Side-chain variants of a nanobody against a DUF1488 domain-containing protein

The nanobody covered a face of its target, a DUF1488 domain-containing protein, where strands bearing aromatic and aliphatic side chains met largely polar loops. All structures and outcomes were computed rather than measured, so every effect on binding is a prediction.

Target sequence: MNQPTINLTAPILFADSTVLFSAYGFGWGYCAFALPSEVVCKELGAANPTPRQLLLAFELGKRRLLHAVEAKAAPDTGERVTLSAADL

Starting nanobody: QVQLVESGGGLVQAGGSLRLSCAASGFTSPLFESAWFRRAPGKEREFVAAIRWIDGSTFYTDSVKGRFTISRDHAKNTVSLQMNSLRPEDTAVYYCATLEPSWNSYYWGQGTRVTVSA

In silico complex, binder last:
């Protein structure tokens, strides 16, 4: 049995401070995530915490985000997971 | 205060259709995301479909793609699940779940039962 394919939803910026997205996949489940903007700047290379920079860094950092999601997700529990710098 | 009320479940023959509804009330901020999960007897709860309120983006588990459609109605704060081409393996209690952007957990409905007979 090999690993399920996990998809990330398009990110949405909330309150100019948090990038919200979810992950889902057949055989894996569904989990919501919160990614603080300072983590995006610190770990994913956003030049500043503006919406365009945060969302671009999210898209370019998708491979690292997938690894973090696989490691920290709680699929189908109904809990949203907040990612920290240590998770990336 | 916060309530999610599911409706529309019932008994249907294989190949048939049902439409589930989930009416949300008592939320203090705009809804962010609603989802349907299901739990078949003796099994763990599994994801079925989700929709984002702001842009209408939809996401489905593979086993229901092309048969189920999730939709939302901003005026009524209602999310619906249109289930077509139902199969016996779709038999489960279906739960509506909704998340506000500032929450760390979904709020869950009590569920509506769907039974698909051969």
């Amino acid at each position: 049995m090999n690993q399920p394919t996990i998809n990330l939803t398009a990110p949405i910026l909330f309150a100019d401070s948090t990038v919200l997205f979810s992950a889902y996949g057949f055989g894996w489940g569904y989990c919501a995530f919160a990614l603080p903007s300072e983590v995006v700047c610190k770990e994913l290379g956003a030049a500043n915490p503006t919406p365009r920079q945060l969302l671009l860094a999210f898209e370019l950092g998708k491979r690292r985000l997938l690894h973090a999601v696989e490691a920290k997700a709680a699929p189908d529990t109904g809990e949203r997971v907040t990612l920290s710098a240590a998770d990336l | 205060q916060v309530q999610l009320v599911e409706s529309g479940g019932g008994l249907v023959q294989a190949g048939g259709s049902l439409r589930l509804s989930c009416a949300a009330s008592g939320f203090t901020s705009p809804l962010f995301e609603s989802a349907w999960f299901r739990r078949a007897p003796g099994k763990e709860r599994e994801f079925v479909a989700a929709i984002r309120w702001i842009d209408g983006s939809t996401f489905y588990t593979d086993s229901v793609k092309g048969r189920f459609t999730i939709s939302r109605d901003h005026a009524k704060n209602t999310v619906s699940l249109q289930m077509n081409s139902l199969r016996p393996e779709d038999t489960a209690v279906y739960y509506c779940a909704t998340l506000e952007p500032s929450w760390n957990s979904y709020y869950w409905g009590q569920g509506t039962r769907v039974t698909v007979s051969a």

Numbering is sequential along each chain and follows no antibody scheme. Each step made one swap in the parent, the best design up to that point.

Step 1 made W103P in CDR3, where the tryptophan's backbone hydrogen-bonded to target R80. The variant ranked worse and was dropped. It could not be placed reliably on the target; proline, which lacks an amide hydrogen and restricts the backbone, may have disturbed this stretch of the loop.

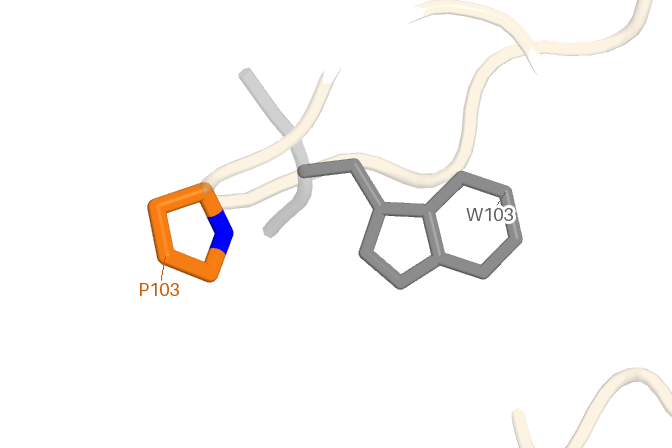
W103P is shown with the old side chain gray and the new one orange; target residues, blue in the close-ups, are too distant to appear here. Each close-up shows one of several predicted models, with close polar atoms joined by dashes; the text goes by what most predictions agree on, which may be fewer bonds.

Step 2, Y106H, changed a CDR3 tyrosine that lay against target G78 and shared a backbone hydrogen bond with it. The swap was predicted to impair binding. No dependable model of the complex emerged, but the smaller, more polar ring probably packed less well.

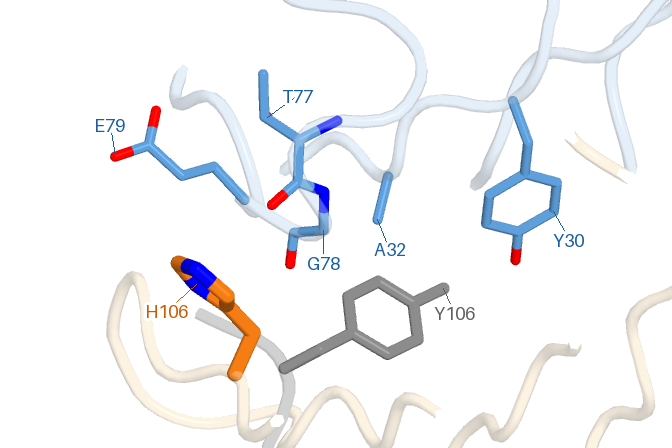
Y106H is shown with target Y30, A32 and T77 to E79.

In step 3, F59L replaced a CDR2 phenylalanine resting on target T9 and Y24. Leucine came out behind in the prediction. Its contacts were uncertain, although losing a flat aromatic face beside target Y24 was a plausible cause.

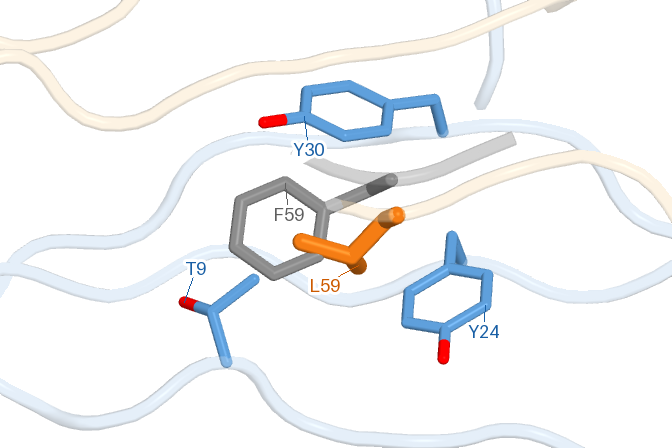
F59L is shown with target T9, Y24 and Y30.

Step 4 introduced P101Y in CDR3, where proline touched target F14 and hydrogen-bonded through its backbone to target R80. This was predicted to improve binding, and the variant became the parent. Tyrosine kept both contacts and also reached target L20, probably covering more of the hydrophobic strand surface.

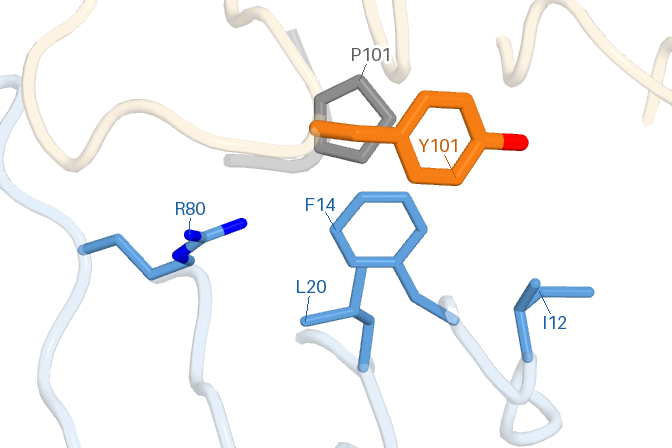
P101Y is shown with target I12, F14, L20 and R80.

Step 5, E100P, altered the neighboring CDR3 glutamate, which only grazed target R80. The variant ranked better and was carried forward. Proline made equally little contact, and binder N104 lost a hydrogen bond to R80, so the contacts did not explain the gain. Stiffening the loop or removing its negative charge may have helped.

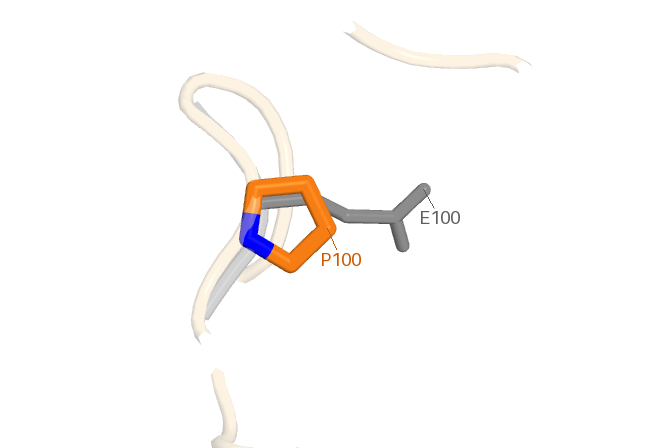
E100P is shown with no target residue near enough to draw.

In step 6, A50M lengthened a CDR2 side chain that sat against target Y30. The result was inferior by the score. Methionine still touched Y30, but binder F47 lost contact with target Y24, suggesting that the extra bulk disturbed nearby packing.

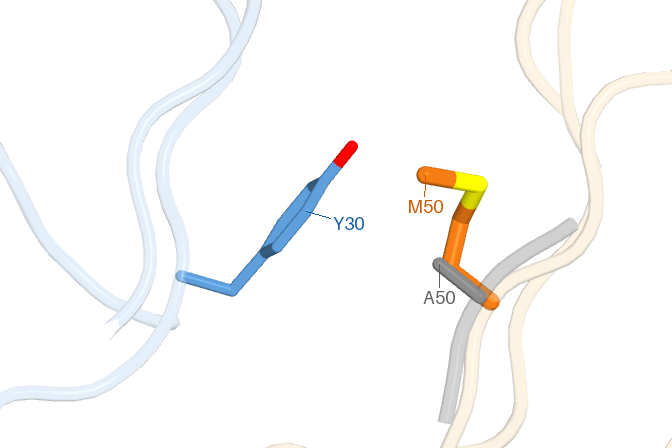
A50M is shown with target Y30.

Step 7 made S105I in CDR3, where serine hydrogen-bonded to target E79. The swap was predicted to be severely damaging. Isoleucine merely brushed target G78, and binder S102 came away from target F14. A branched, nonpolar side chain could not supply the hydrogen bond and may also have shifted the loop.

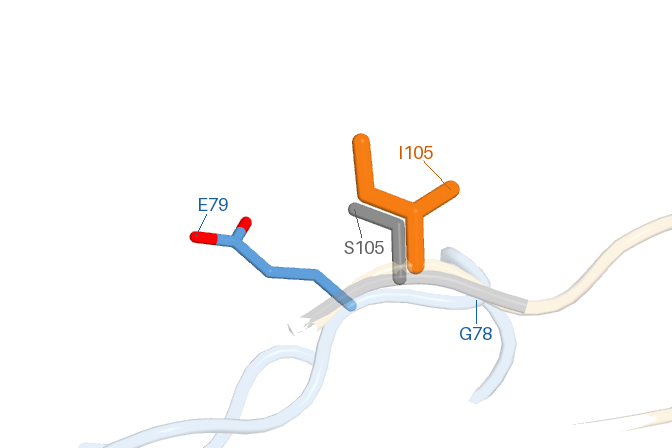
S105I is shown with target G78 and E79.

Step 8, Y101F, removed the hydroxyl from the CDR3 tyrosine that covered target F14 and L20 and bonded through its backbone to target R80. The variant ranked worse. Phenylalanine retained those contacts and added target I12, while binder R52 traded its hydrogen bond to the target A10 backbone for one to target Y30. The hydroxyl may have favored a ring position that better suited its neighbors.

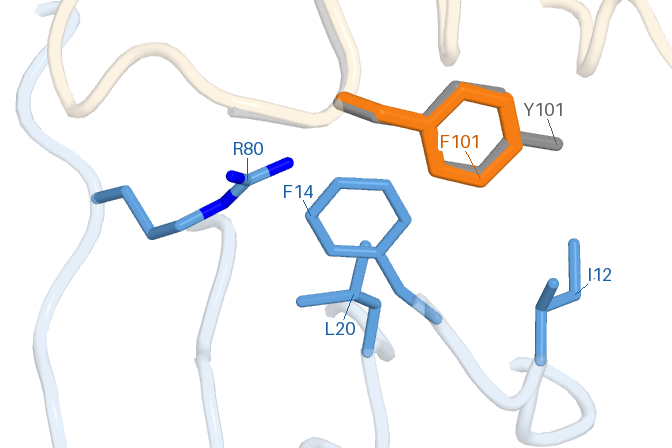
Y101F is shown with target I12, F14, L20 and R80.

In step 9, P100D replaced the CDR3 proline that lay just within reach of target R80. Aspartate came out far behind in the prediction, with no trustworthy placement of the binder. Both acidic residues had thus trailed proline, consistent with a need for loop rigidity, an aversion to negative charge, or both.

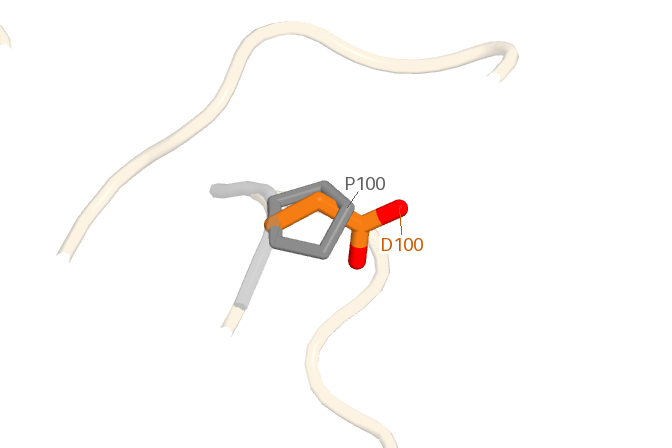
P100D is shown with no target residue near enough to draw.

Step 10 made R52Q in CDR2. The arginine hydrogen-bonded to target T9, S22 and the A10 backbone, and leaned on target I12. The swap was predicted to be tolerated, and the parent was retained. Glutamine kept only the T9 bond; binder Y101 gained contact with I12, while binder F47 lost target Y24. The arginine's other contacts were apparently dispensable or offset.

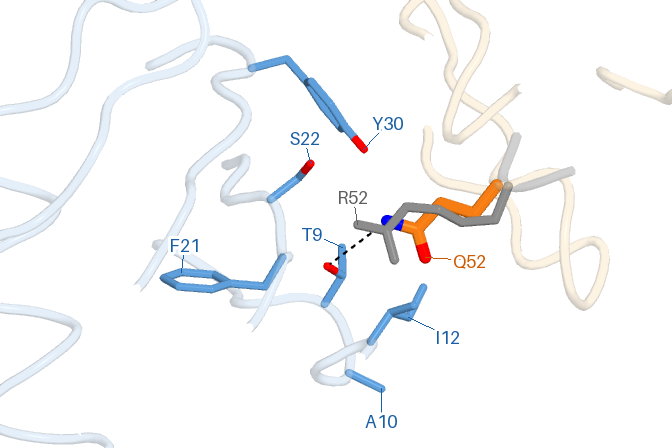
R52Q is shown with target residues including T9, A10, I12 and S22.

Step 11, Y101W, enlarged the CDR3 ring lying on target F14 and L20. It was predicted to impair binding. Tryptophan held those contacts and the backbone bond to target R80 and reached target I12, but binder F32 lost its own contact with I12. The larger ring may simply have displaced a neighbor.

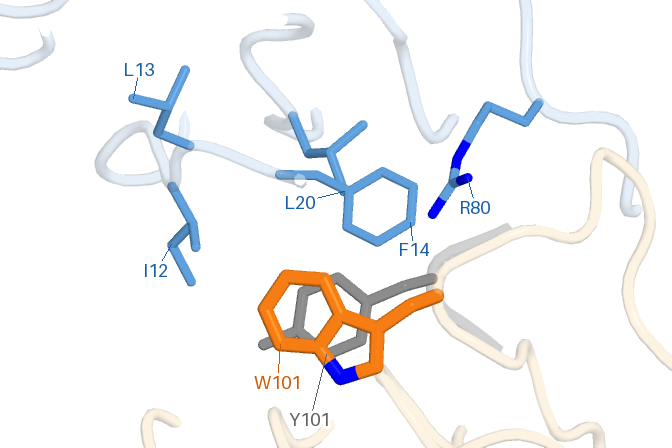
Y101W is shown with target I12, L13, F14, L20 and R80.

In step 12, S105G removed the CDR3 side chain that hydrogen-bonded to target E79. The variant ranked far worse. Glycine made only glancing contact with target G78, E79 and R80. Since both a larger and a smaller residue had fared badly, the missing polar group was a likelier cause than size alone.

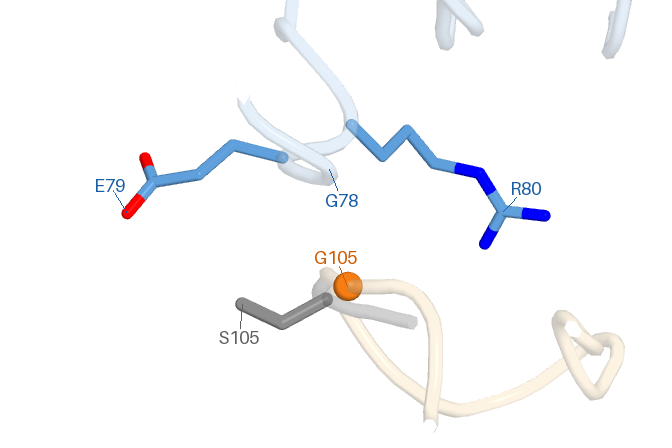
S105G is shown with target G78, E79 and R80.

Step 13 introduced Y106F at the CDR3 tyrosine that met target G78 through packing and a backbone hydrogen bond. The swap was predicted to be advantageous and joined the parent. Phenylalanine preserved both interactions and added target Y30. Binder F47 gained a backbone hydrogen bond to target D76, although binder F32 and E33 stopped packing against target I12 and Y30, respectively. A wholly nonpolar ring probably fitted better between target Y30 and G78.

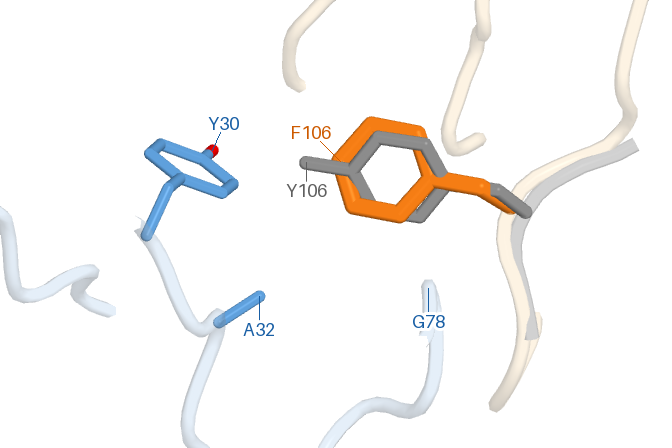
Y106F is shown with target Y30, A32 and G78.

Step 14, R52F, exchanged the CDR2 arginine, which in this parent bonded to target T9 and the A10 backbone and touched target I12. The variant ranked about level and was not adopted. Phenylalanine lay against T9 and I12; binder F32 and E33 recovered their packing, while the contacts gained in step 13 disappeared. Nonpolar contact may have compensated for the lost hydrogen bonds.

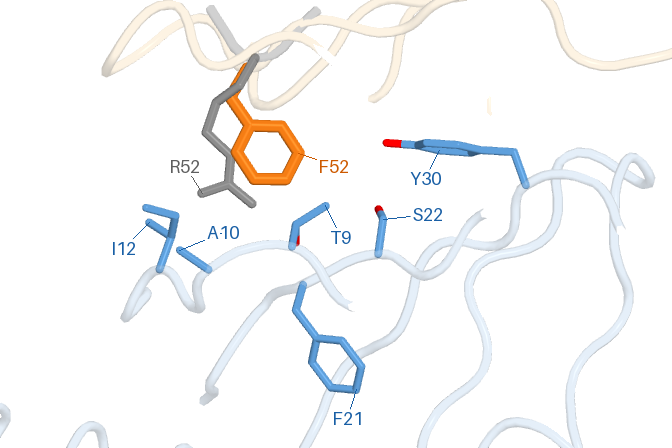
R52F is shown with target residues including T9, A10, I12 and Y30.

In step 15, F106D replaced the CDR3 ring that touched target Y30 and G78. It was far inferior by the score, and the binder's position could not be established. Aspartate probably gave up the ring's packing while bringing negative charge near a target loop that already carried D76 and E79.

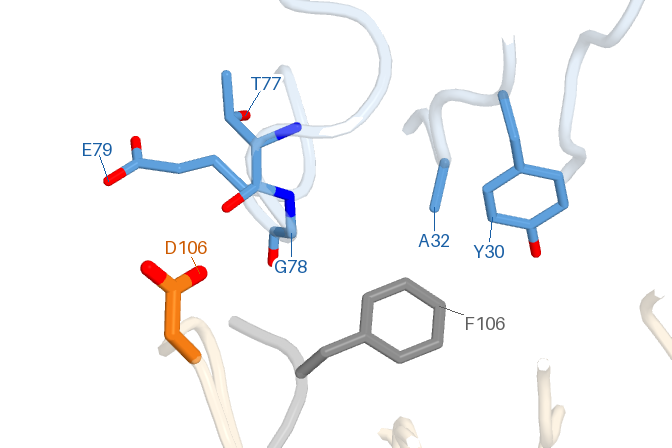
F106D is laid onto the parent's pose, with target Y30, A32 and T77 to E79.

Step 16 made S105R in CDR3, where the serine in this parent only skimmed target G78 and E79. Arginine came out about even in the prediction, so serine stayed. The new side chain lay along E79 and formed a salt bridge with it, supporting the idea that this position needed a polar group able to engage the glutamate.

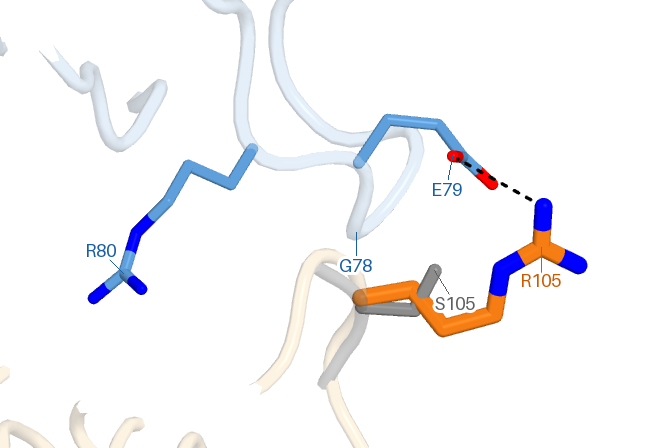
S105R is shown with target G78, E79 and R80.

The best design carried E100P, P101Y and Y106F. It ranked far better than the start, and its interface was predicted with confidence.

Final nanobody: QVQLVESGGGLVQAGGSLRLSCAASGFTSPLFESAWFRRAPGKEREFVAAIRWIDGSTFYTDSVKGRFTISRDHAKNTVSLQMNSLRPEDTAVYYCATLPYSWNSFYWGQGTRVTVSA

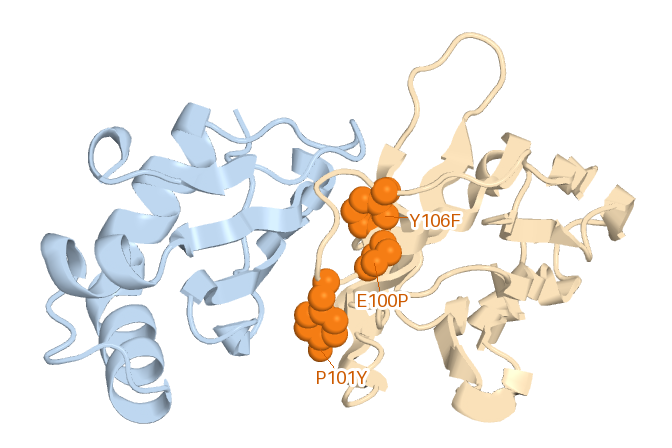
The final complex is shown with the target pale blue, the binder pale orange and the side chains that differ from the start as orange spheres.

Overall, the predictions favored a binder that covered the target's hydrophobic strands with rings and held target G78 and R80 through CDR3 backbone hydrogen bonds. Binder position 101 did best with tyrosine over target F14 and L20, ahead of proline, phenylalanine and tryptophan. Position 106 did best with phenylalanine against target Y30 and G78. Also favored in the binder were proline at 100, a polar serine or arginine at 105, a small residue at 50 and an aromatic ring at 59, whereas position 52 accepted arginine, glutamine or phenylalanine. Binder F32, E33 and the framework residues F37, R45, F47, D62 and W108 also lined the interface but were not varied. The predictions argued most strongly against aspartate at 100 or 106 and isoleucine or glycine at 105, and also against proline at 103, histidine at 106, leucine at 59 and methionine at 50.